Side-chain changes in a minibinder against a bacterial DUF2185 domain-containing protein

The starting design was a helical minibinder of 71 residues, modelled against a bacterial DUF2185 domain-containing protein. It lay with its first helix across strands and loops of the target, while a loop near its C-terminus ran alongside a target loop. All structures here, and all gains, losses and ties, were estimated by computation rather than measured.

Target sequence: MADFDKHSHTPAFVCPHVFREERPVKLVSHADGDWQFLCGEIDHFEDGHVVGLAHLLERDPGLLVLADLATGWEAERDGVGATWRRLPCAPND

Starting design: SYLMRLMRLLSMMKVEIRRAQRRGVNVSEAKRLMREAERTLDERVIRGINDFLDRHGVIFNFDFERARREQ

The predicted pose of the binder on its target:
Amino acid sequence: MADFDKHSHTPAFVCPHVFREERPVKLVSHADGDWQFLCGEIDHFEDGHVVGLAHLLERDPGLLVLADLATGWEAERDGVGATWRRLPCAPND
Amino acid sequence: SYLMRLMRLLSMMKVEIRRAQRRGVNVSEAKRLMREAERTLDERVIRGINDFLDRHGVIFNFDFERARREQ
Repeated sequence: MADFDKHSHTPAFVCPHVFREERPVKLVSHADGDWQFLCGEIDHFEDGHVVGLAHLLERDPGLLVLADLATGWEAERDGVGATWRRLPCAPND
Repeated sequence: SYLMRLMRLLSMMKVEIRRAQRRGVNVSEAKRLMREAERTLDERVIRGINDFLDRHGVIFNFDFERARREQ
């Protein structure tokens, strides 16, 4: 089971648009021991931020279905309420 | 710190490199630059990754000068 514990201090990196609550999370990456929650758009304005995972889950409980997303995997969806498409991270070169 | 902000930027860039690869883009140079950037945090290398992503439609508006000033 992934370390996606809503009761822990698991840090989550968020893009600025997710941090400011301007866009929903549409792309989640679990790689290199890091969790990233991104808007999935092409226009990032700044570096990301670190927030507590519990904070994100309070705003979007639909993220809980990704608790079993293993390291080395990513997930995308078309919008809030849409099904997540899970993809392995690209192979090492 | 400035270096921590660069590391976060690199983490987001890695996601976008993988997305480009899934679209069929040749990412060999970007991955090489990423490995070097992770070792050195050299701004010129990171700007090279940004140039690659920009050529493929991904826009990062990271302000290096402002980030240094805020440290």

Along helix 1, the binder's R5, R8, K14, R18, R19 and R22 formed salt bridges with the target's D47, D32, E74 and E76, while M12 and V15 supplied nonpolar contacts. In the binder's loop, I59 and N61 paired backbone to backbone with the target's I42 and H44. Each trial made one change to the best design so far, called the parent sequence, and was compared with it. Changes are always to binder residues.

Trial 1. R35Q replaced an arginine in helix 2 that had no steady contact with the target. The variant scored level with the parent sequence and was not kept. Glutamine made no lasting contact either, although the binder's N61 gained a backbone hydrogen bond with the target's F45. The charge at position 35 seemed to matter little.

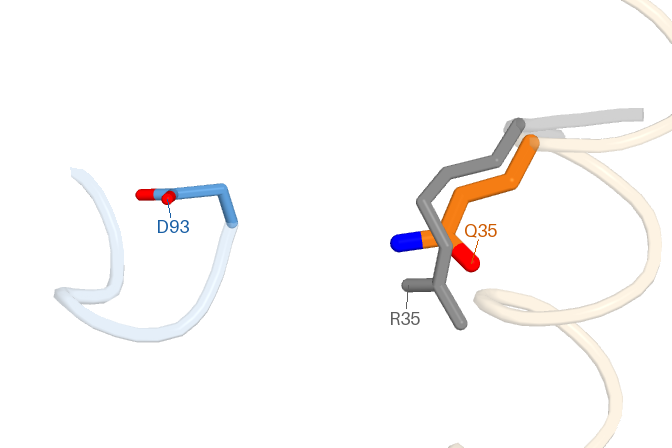
R35Q near the target's D93, with the old side chain in gray, the new one in orange and target residues in blue, as in all close-ups. Here and below, any dashes link polar atoms that lie close in one sampled model; the description keeps to bonds found in a majority of the models.

Trial 2. V15N changed a helix 1 valine that rested against the target's L27 and L38. It scored far below the parent sequence, and the complex could not be modelled with confidence. Asparagine is close to valine in size but polar, and the likely cost was burying an amide against leucine side chains that offer no hydrogen-bond partner.

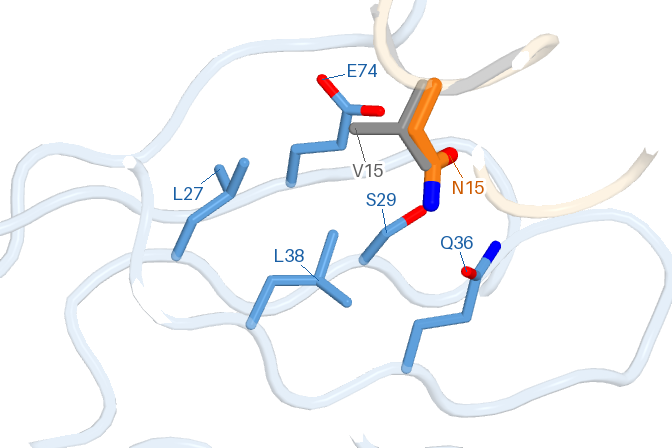
V15N laid onto the earlier design's pose, with the target's L27, S29, Q36, L38 and E74.

Trial 3. R19Y put tyrosine in place of a helix 1 arginine that lay against the target's L27 and G40, hydrogen-bonded to the G40 backbone and formed a salt bridge with E76. The result was far below the parent sequence, with no reliable placement of the binder. Arginine combines a flexible, partly nonpolar stem with a charged tip, and a rigid, neutral ring probably could not serve both roles.

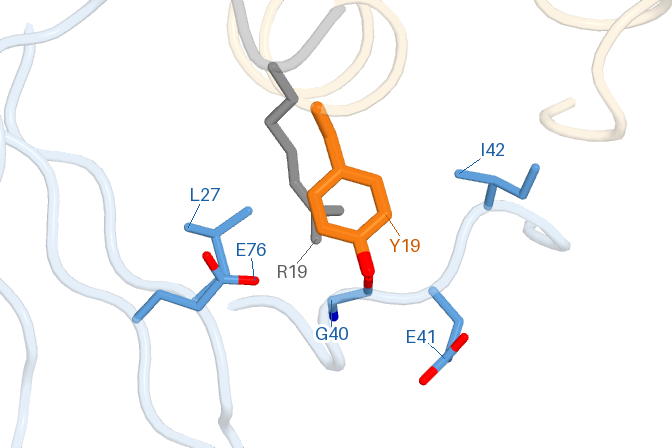
R19Y with the target's L27, G40, I42 and E76.

Trial 4. V58M lengthened a residue in the binder's C-terminal loop that only grazed the target's I42. This variant scored below the parent sequence, and its position on the target was uncertain. So light a contact does not explain the loss, though the branched valine may have helped keep the neighbouring backbone extended for pairing with the target.

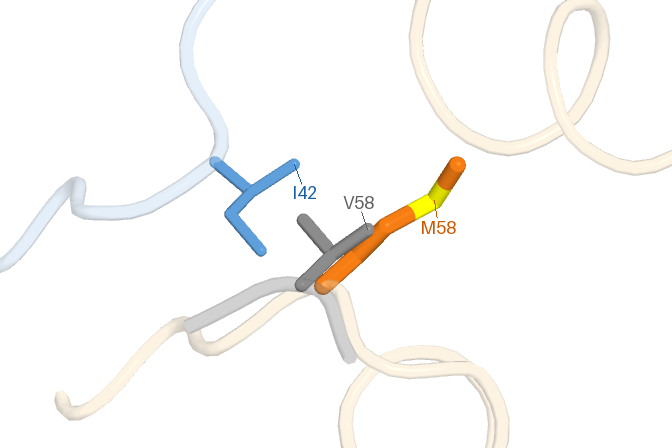
V58M beside the target's I42.

Trial 5. R22L removed a helix 1 arginine that formed a salt bridge with the target's E74 and leaned on L87. The design scored far below the parent sequence and gave no dependable pose. Leucine could in principle have suited L87, but it cannot pair with a glutamate, which suggests that the charge was the more valuable feature.

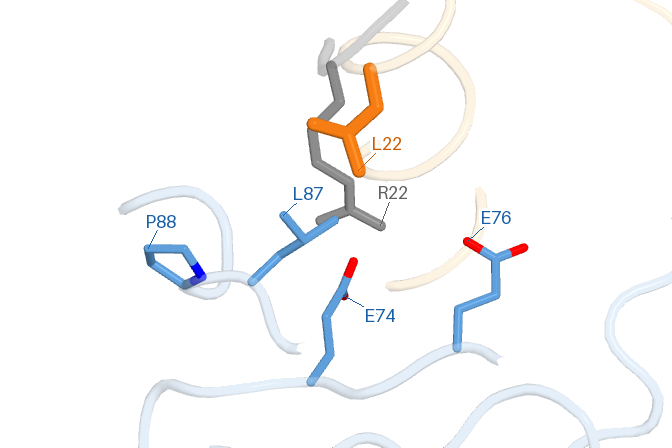
R22L with the target's E74, E76, L87 and P88.

Trial 6. F60Y added a hydroxyl to a loop phenylalanine that sat against the target's H44. It scored below the parent sequence, and the binder's placement became unclear. The hydroxyl may have lacked room or a polar partner, but there were no trustworthy contacts to settle the cause.

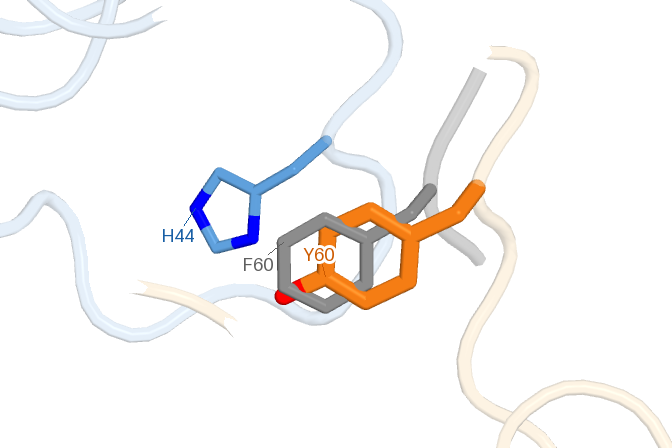
F60Y beside the target's H44.

Trial 7. R19T put a short polar residue where arginine had reached the target's L27, G40 and E76. The variant scored far below the parent sequence, without a well-defined complex. Threonine can donate a hydrogen bond, but it was probably too short to reach G40, and like tyrosine it had no charge to offer E76.

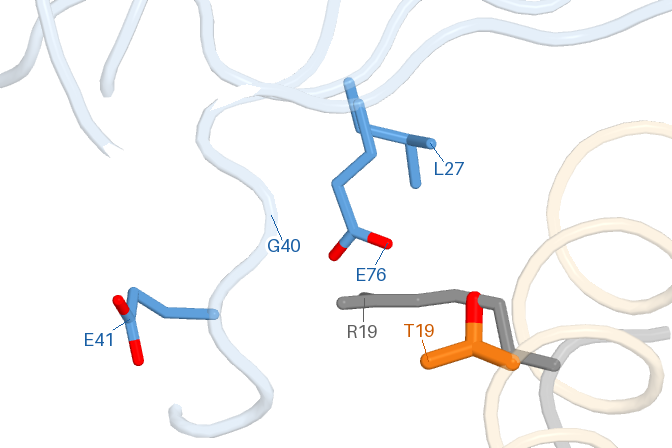
R19T with the target's L27, G40, E41 and E76.

Trial 8. S11K changed a helix 1 serine whose only contact was a backbone hydrogen bond to the target's Q36. It scored far above the parent sequence and took its place. K11 kept that hydrogen bond, lay against the target's F13 and D34, and formed a salt bridge with D34. The binder's R18 also gained a salt bridge with the target's D32 and closer contact with E74. Lysine probably suited the site because its hydrocarbon stem could cover an aromatic ring while its amine reached an acid that serine had left unpaired.

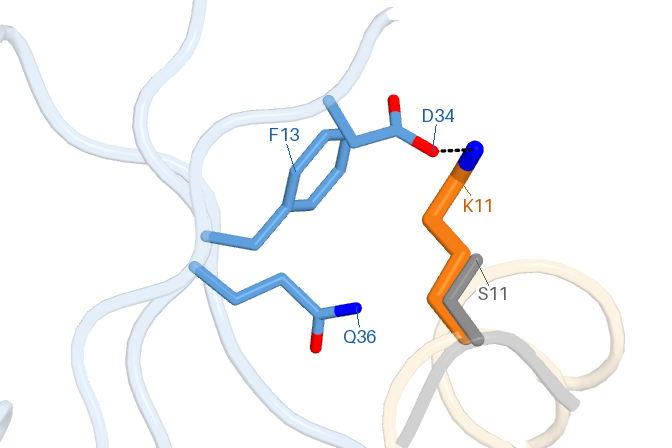
S11K with the target's F13, D34 and Q36.

Trial 9. R22D reversed the charge of an arginine that, in the parent sequence now carrying K11, bridged to the target's E74 and E76 and touched L87. The variant scored far below that parent, and no convincing pose emerged. Aspartate would have faced the glutamates with a like charge. Since neutral leucine had also fared badly, losing the positive charge was probably damaging even without repulsion.

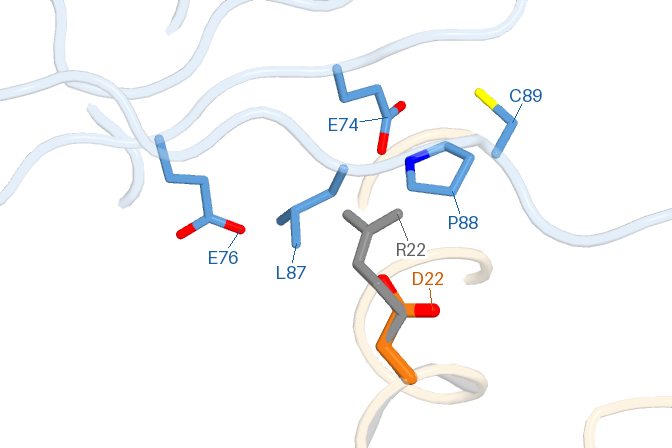
R22D laid onto the earlier design's pose, with the target's E74, E76 and L87.

Trial 10. M12L exchanged one nonpolar residue for another in helix 1, where methionine touched the target's C15, L38 and D47. The outcome was far below the parent sequence. Leucine retained C15 and D47 and met F13, but did not reach L38. Elsewhere the binder's V15 lost the target's L27 and R18 no longer lay against E74, while R18, Q21 and K31 gained contacts with the target's A90 or P91. The shorter, branched side chain may have shifted the helix away from a closer fit.

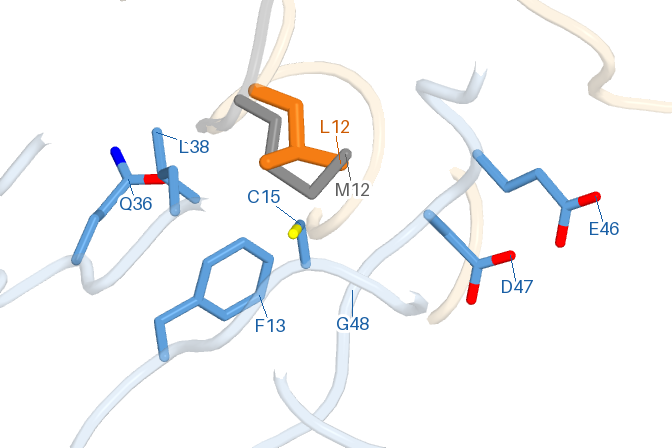
M12L with the target's F13, C15, L38 and D47.

Trial 11. R19Y was made on the parent sequence containing K11, in which R19 still engaged the target's L27, G40 and E76. It again scored far below the parent, with no reliable model of the complex. The added salt bridge at position 11 apparently could not make up for the one removed here.

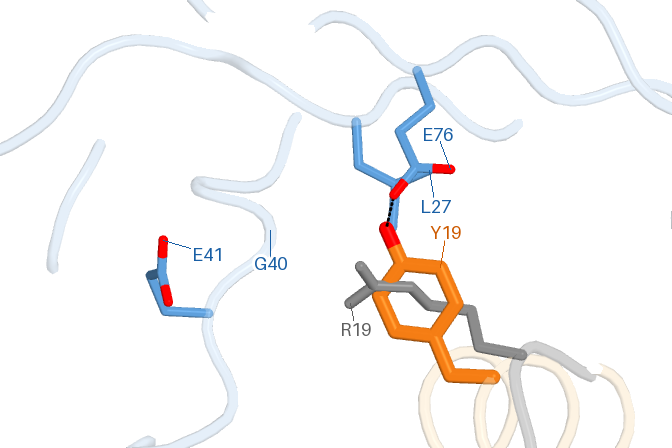
R19Y with the target's L27, G40, E41 and E76.

Trial 12. N61V replaced a loop asparagine that rested on the target's F45. The variant scored about even with the parent sequence and was not carried forward. Valine stayed against F45 and made backbone hydrogen bonds with the target's H44 and E46. Such bonds do not need a particular side chain, which may be why both a polar and a nonpolar residue were accommodated.

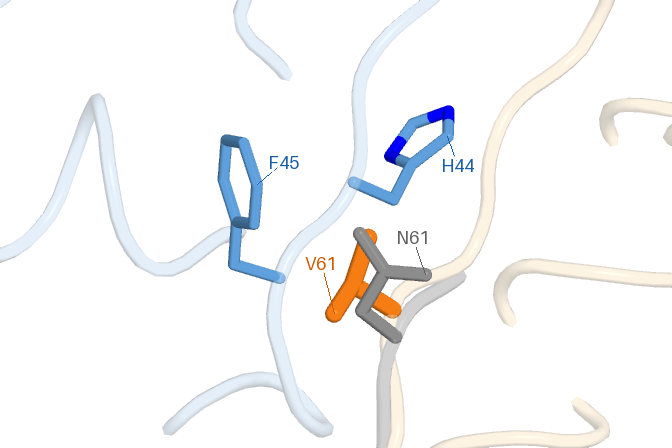
N61V with the target's H44 and F45.

Trial 13. R5H changed an arginine early in helix 1 that lay against the target's D47 and formed a salt bridge with it. The design scored below the parent sequence. Histidine still touched D47, but with a hydrogen bond in place of the salt bridge, and the binder's R8 and Q21 gained contacts with the target's D47 and A90, respectively. A mostly neutral ring was probably a poorer partner for aspartate than a full positive charge.

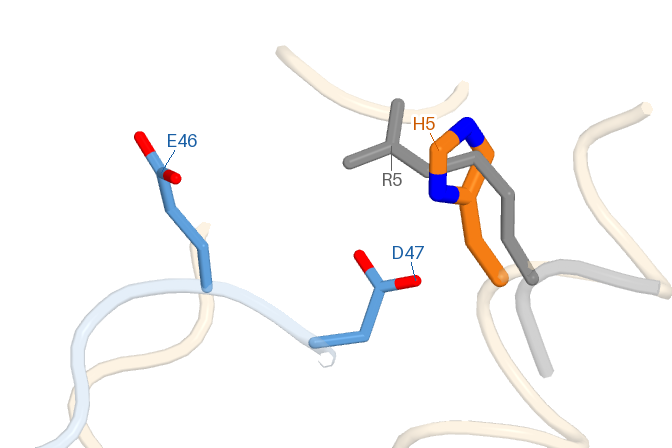
R5H with the target's E46 and D47.

Trial 14. R19F placed a purely nonpolar ring where arginine contacted the target's L27, G40 and E76. It scored far below the parent sequence, leaving the binding pose unresolved. The resemblance to the tyrosine results suggests that the hydroxyl had not been the problem, and that neither ring could replace arginine's polar interactions.

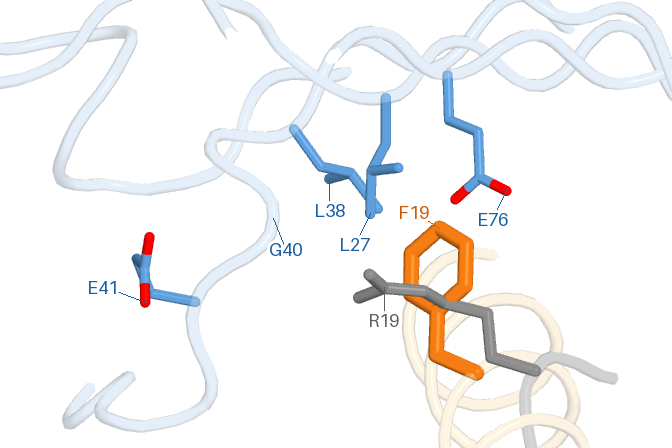
R19F with the target's L27, L38, G40 and E76.

Trial 15. R19V substituted a small branched residue for the same arginine, the partner of the target's L27, G40 and E76. This too scored far below the parent sequence. Valine only brushed the target's L27 and I42, and the bonds to G40 and E76 were gone. The binder's R18 lost its salt bridge with the target's D32, although R18 and K31 gained contacts with A90 and P91, respectively. Large or small, the replacements at position 19 all lacked a long, positively charged side chain, the likeliest common cause.

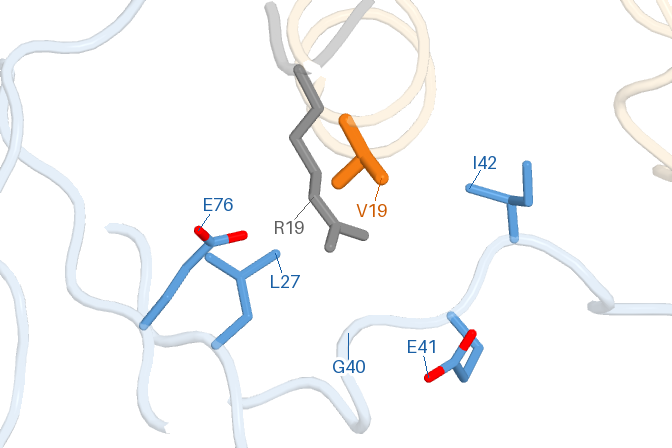
R19V with the target's L27, G40, I42 and E76.

Trial 16. K11P replaced the lysine that touched the target's F13, formed a salt bridge with D34 and made a backbone hydrogen bond to Q36. The variant scored far below the parent sequence. Proline kept only the F13 contact. The binder's R8 moved from the target's F13 toward D47 and G48, V15 lost L27, and R18 lost its salt bridge with D32. Besides removing the charge, proline probably distorted helix 1, since it lacks the backbone NH needed for helical hydrogen bonding.

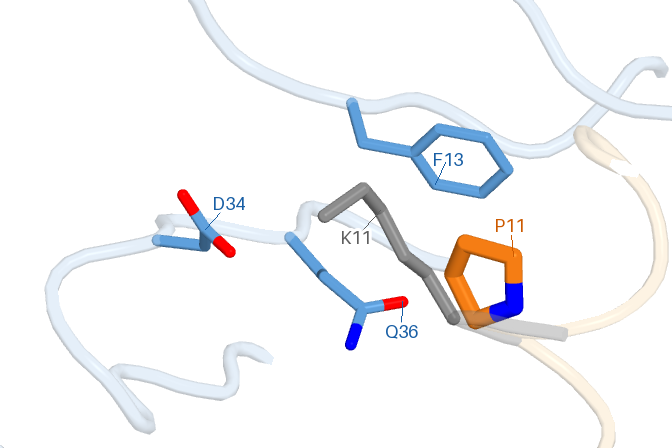
K11P with the target's F13, D34 and Q36.

Trial 17. N50R changed a helix 3 asparagine that made no steady contact with the target. It scored above the parent sequence and was carried forward. Arginine did not engage the target either, so the contacts do not explain the gain. It may have stabilized the helix, where arginine is generally more at home than asparagine, or added long-range attraction to the acidic target.

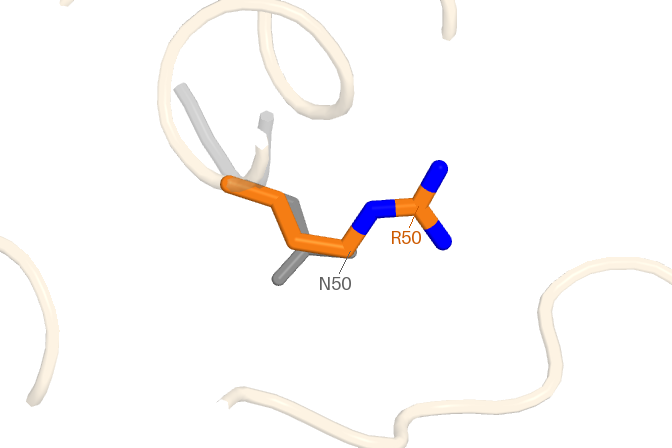
N50R, with no target residue close enough to be drawn.

Trial 18. V27R changed a valine in the loop after helix 1 that had no lasting target contact. The result fell below the parent sequence, which now contained K11 and R50. Arginine only skimmed the target's P91. The binder's L9 gained contact with the target's D47, and M12 with P16 and L38, but K14 lost its salt bridge with D32 and V15 lost L27. Valine may have helped position helix 1 from within the binder, and extra positive charge was evidently not helpful everywhere.

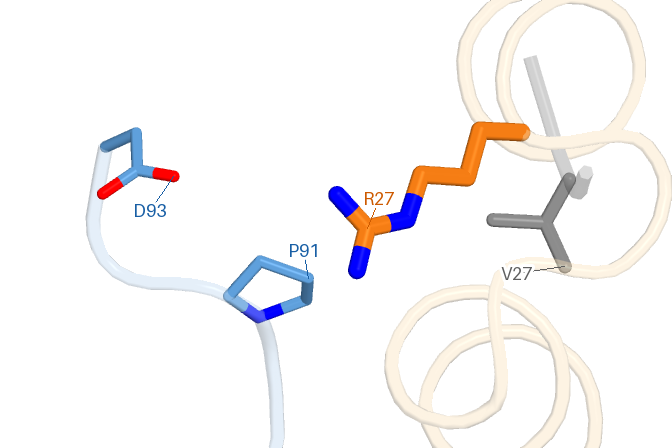
V27R near the target's P91 and D93.

The best design overall carried S11K and N50R. It scored far above the starting design, and its interface was predicted with confidence.

Final design: SYLMRLMRLLKMMKVEIRRAQRRGVNVSEAKRLMREAERTLDERVIRGIRDFLDRHGVIFNFDFERARREQ

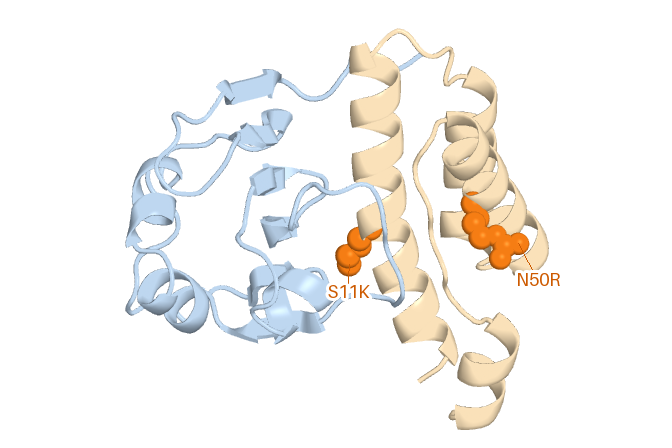
The whole final complex, with the target in pale blue, the binder in pale orange and the side chains that differ from the start as orange spheres.

For this target, the predictions favored a helix of long, positively charged side chains around a small nonpolar centre. They favored arginine at binder position 19 for the target's G40 and E76, arginine at 22 for E74, lysine at 11 for F13 and D34, and arginine over histidine at 5 for D47. The binder's R8, K14 and R18 also paired with target acids but were never varied. At the centre, the predictions preferred valine at 15, against the target's L27 and L38, and methionine over leucine at 12.

In the binder's loop, which paired with the backbone of the target's I42 and H44, the predictions favored keeping V58 and F60, while position 61 accepted asparagine or valine. Away from the interface, they preferred arginine at 50 and valine at 27. They argued against removing or reversing the charges facing the target's acids, putting a polar residue against its leucines, or placing proline within helix 1.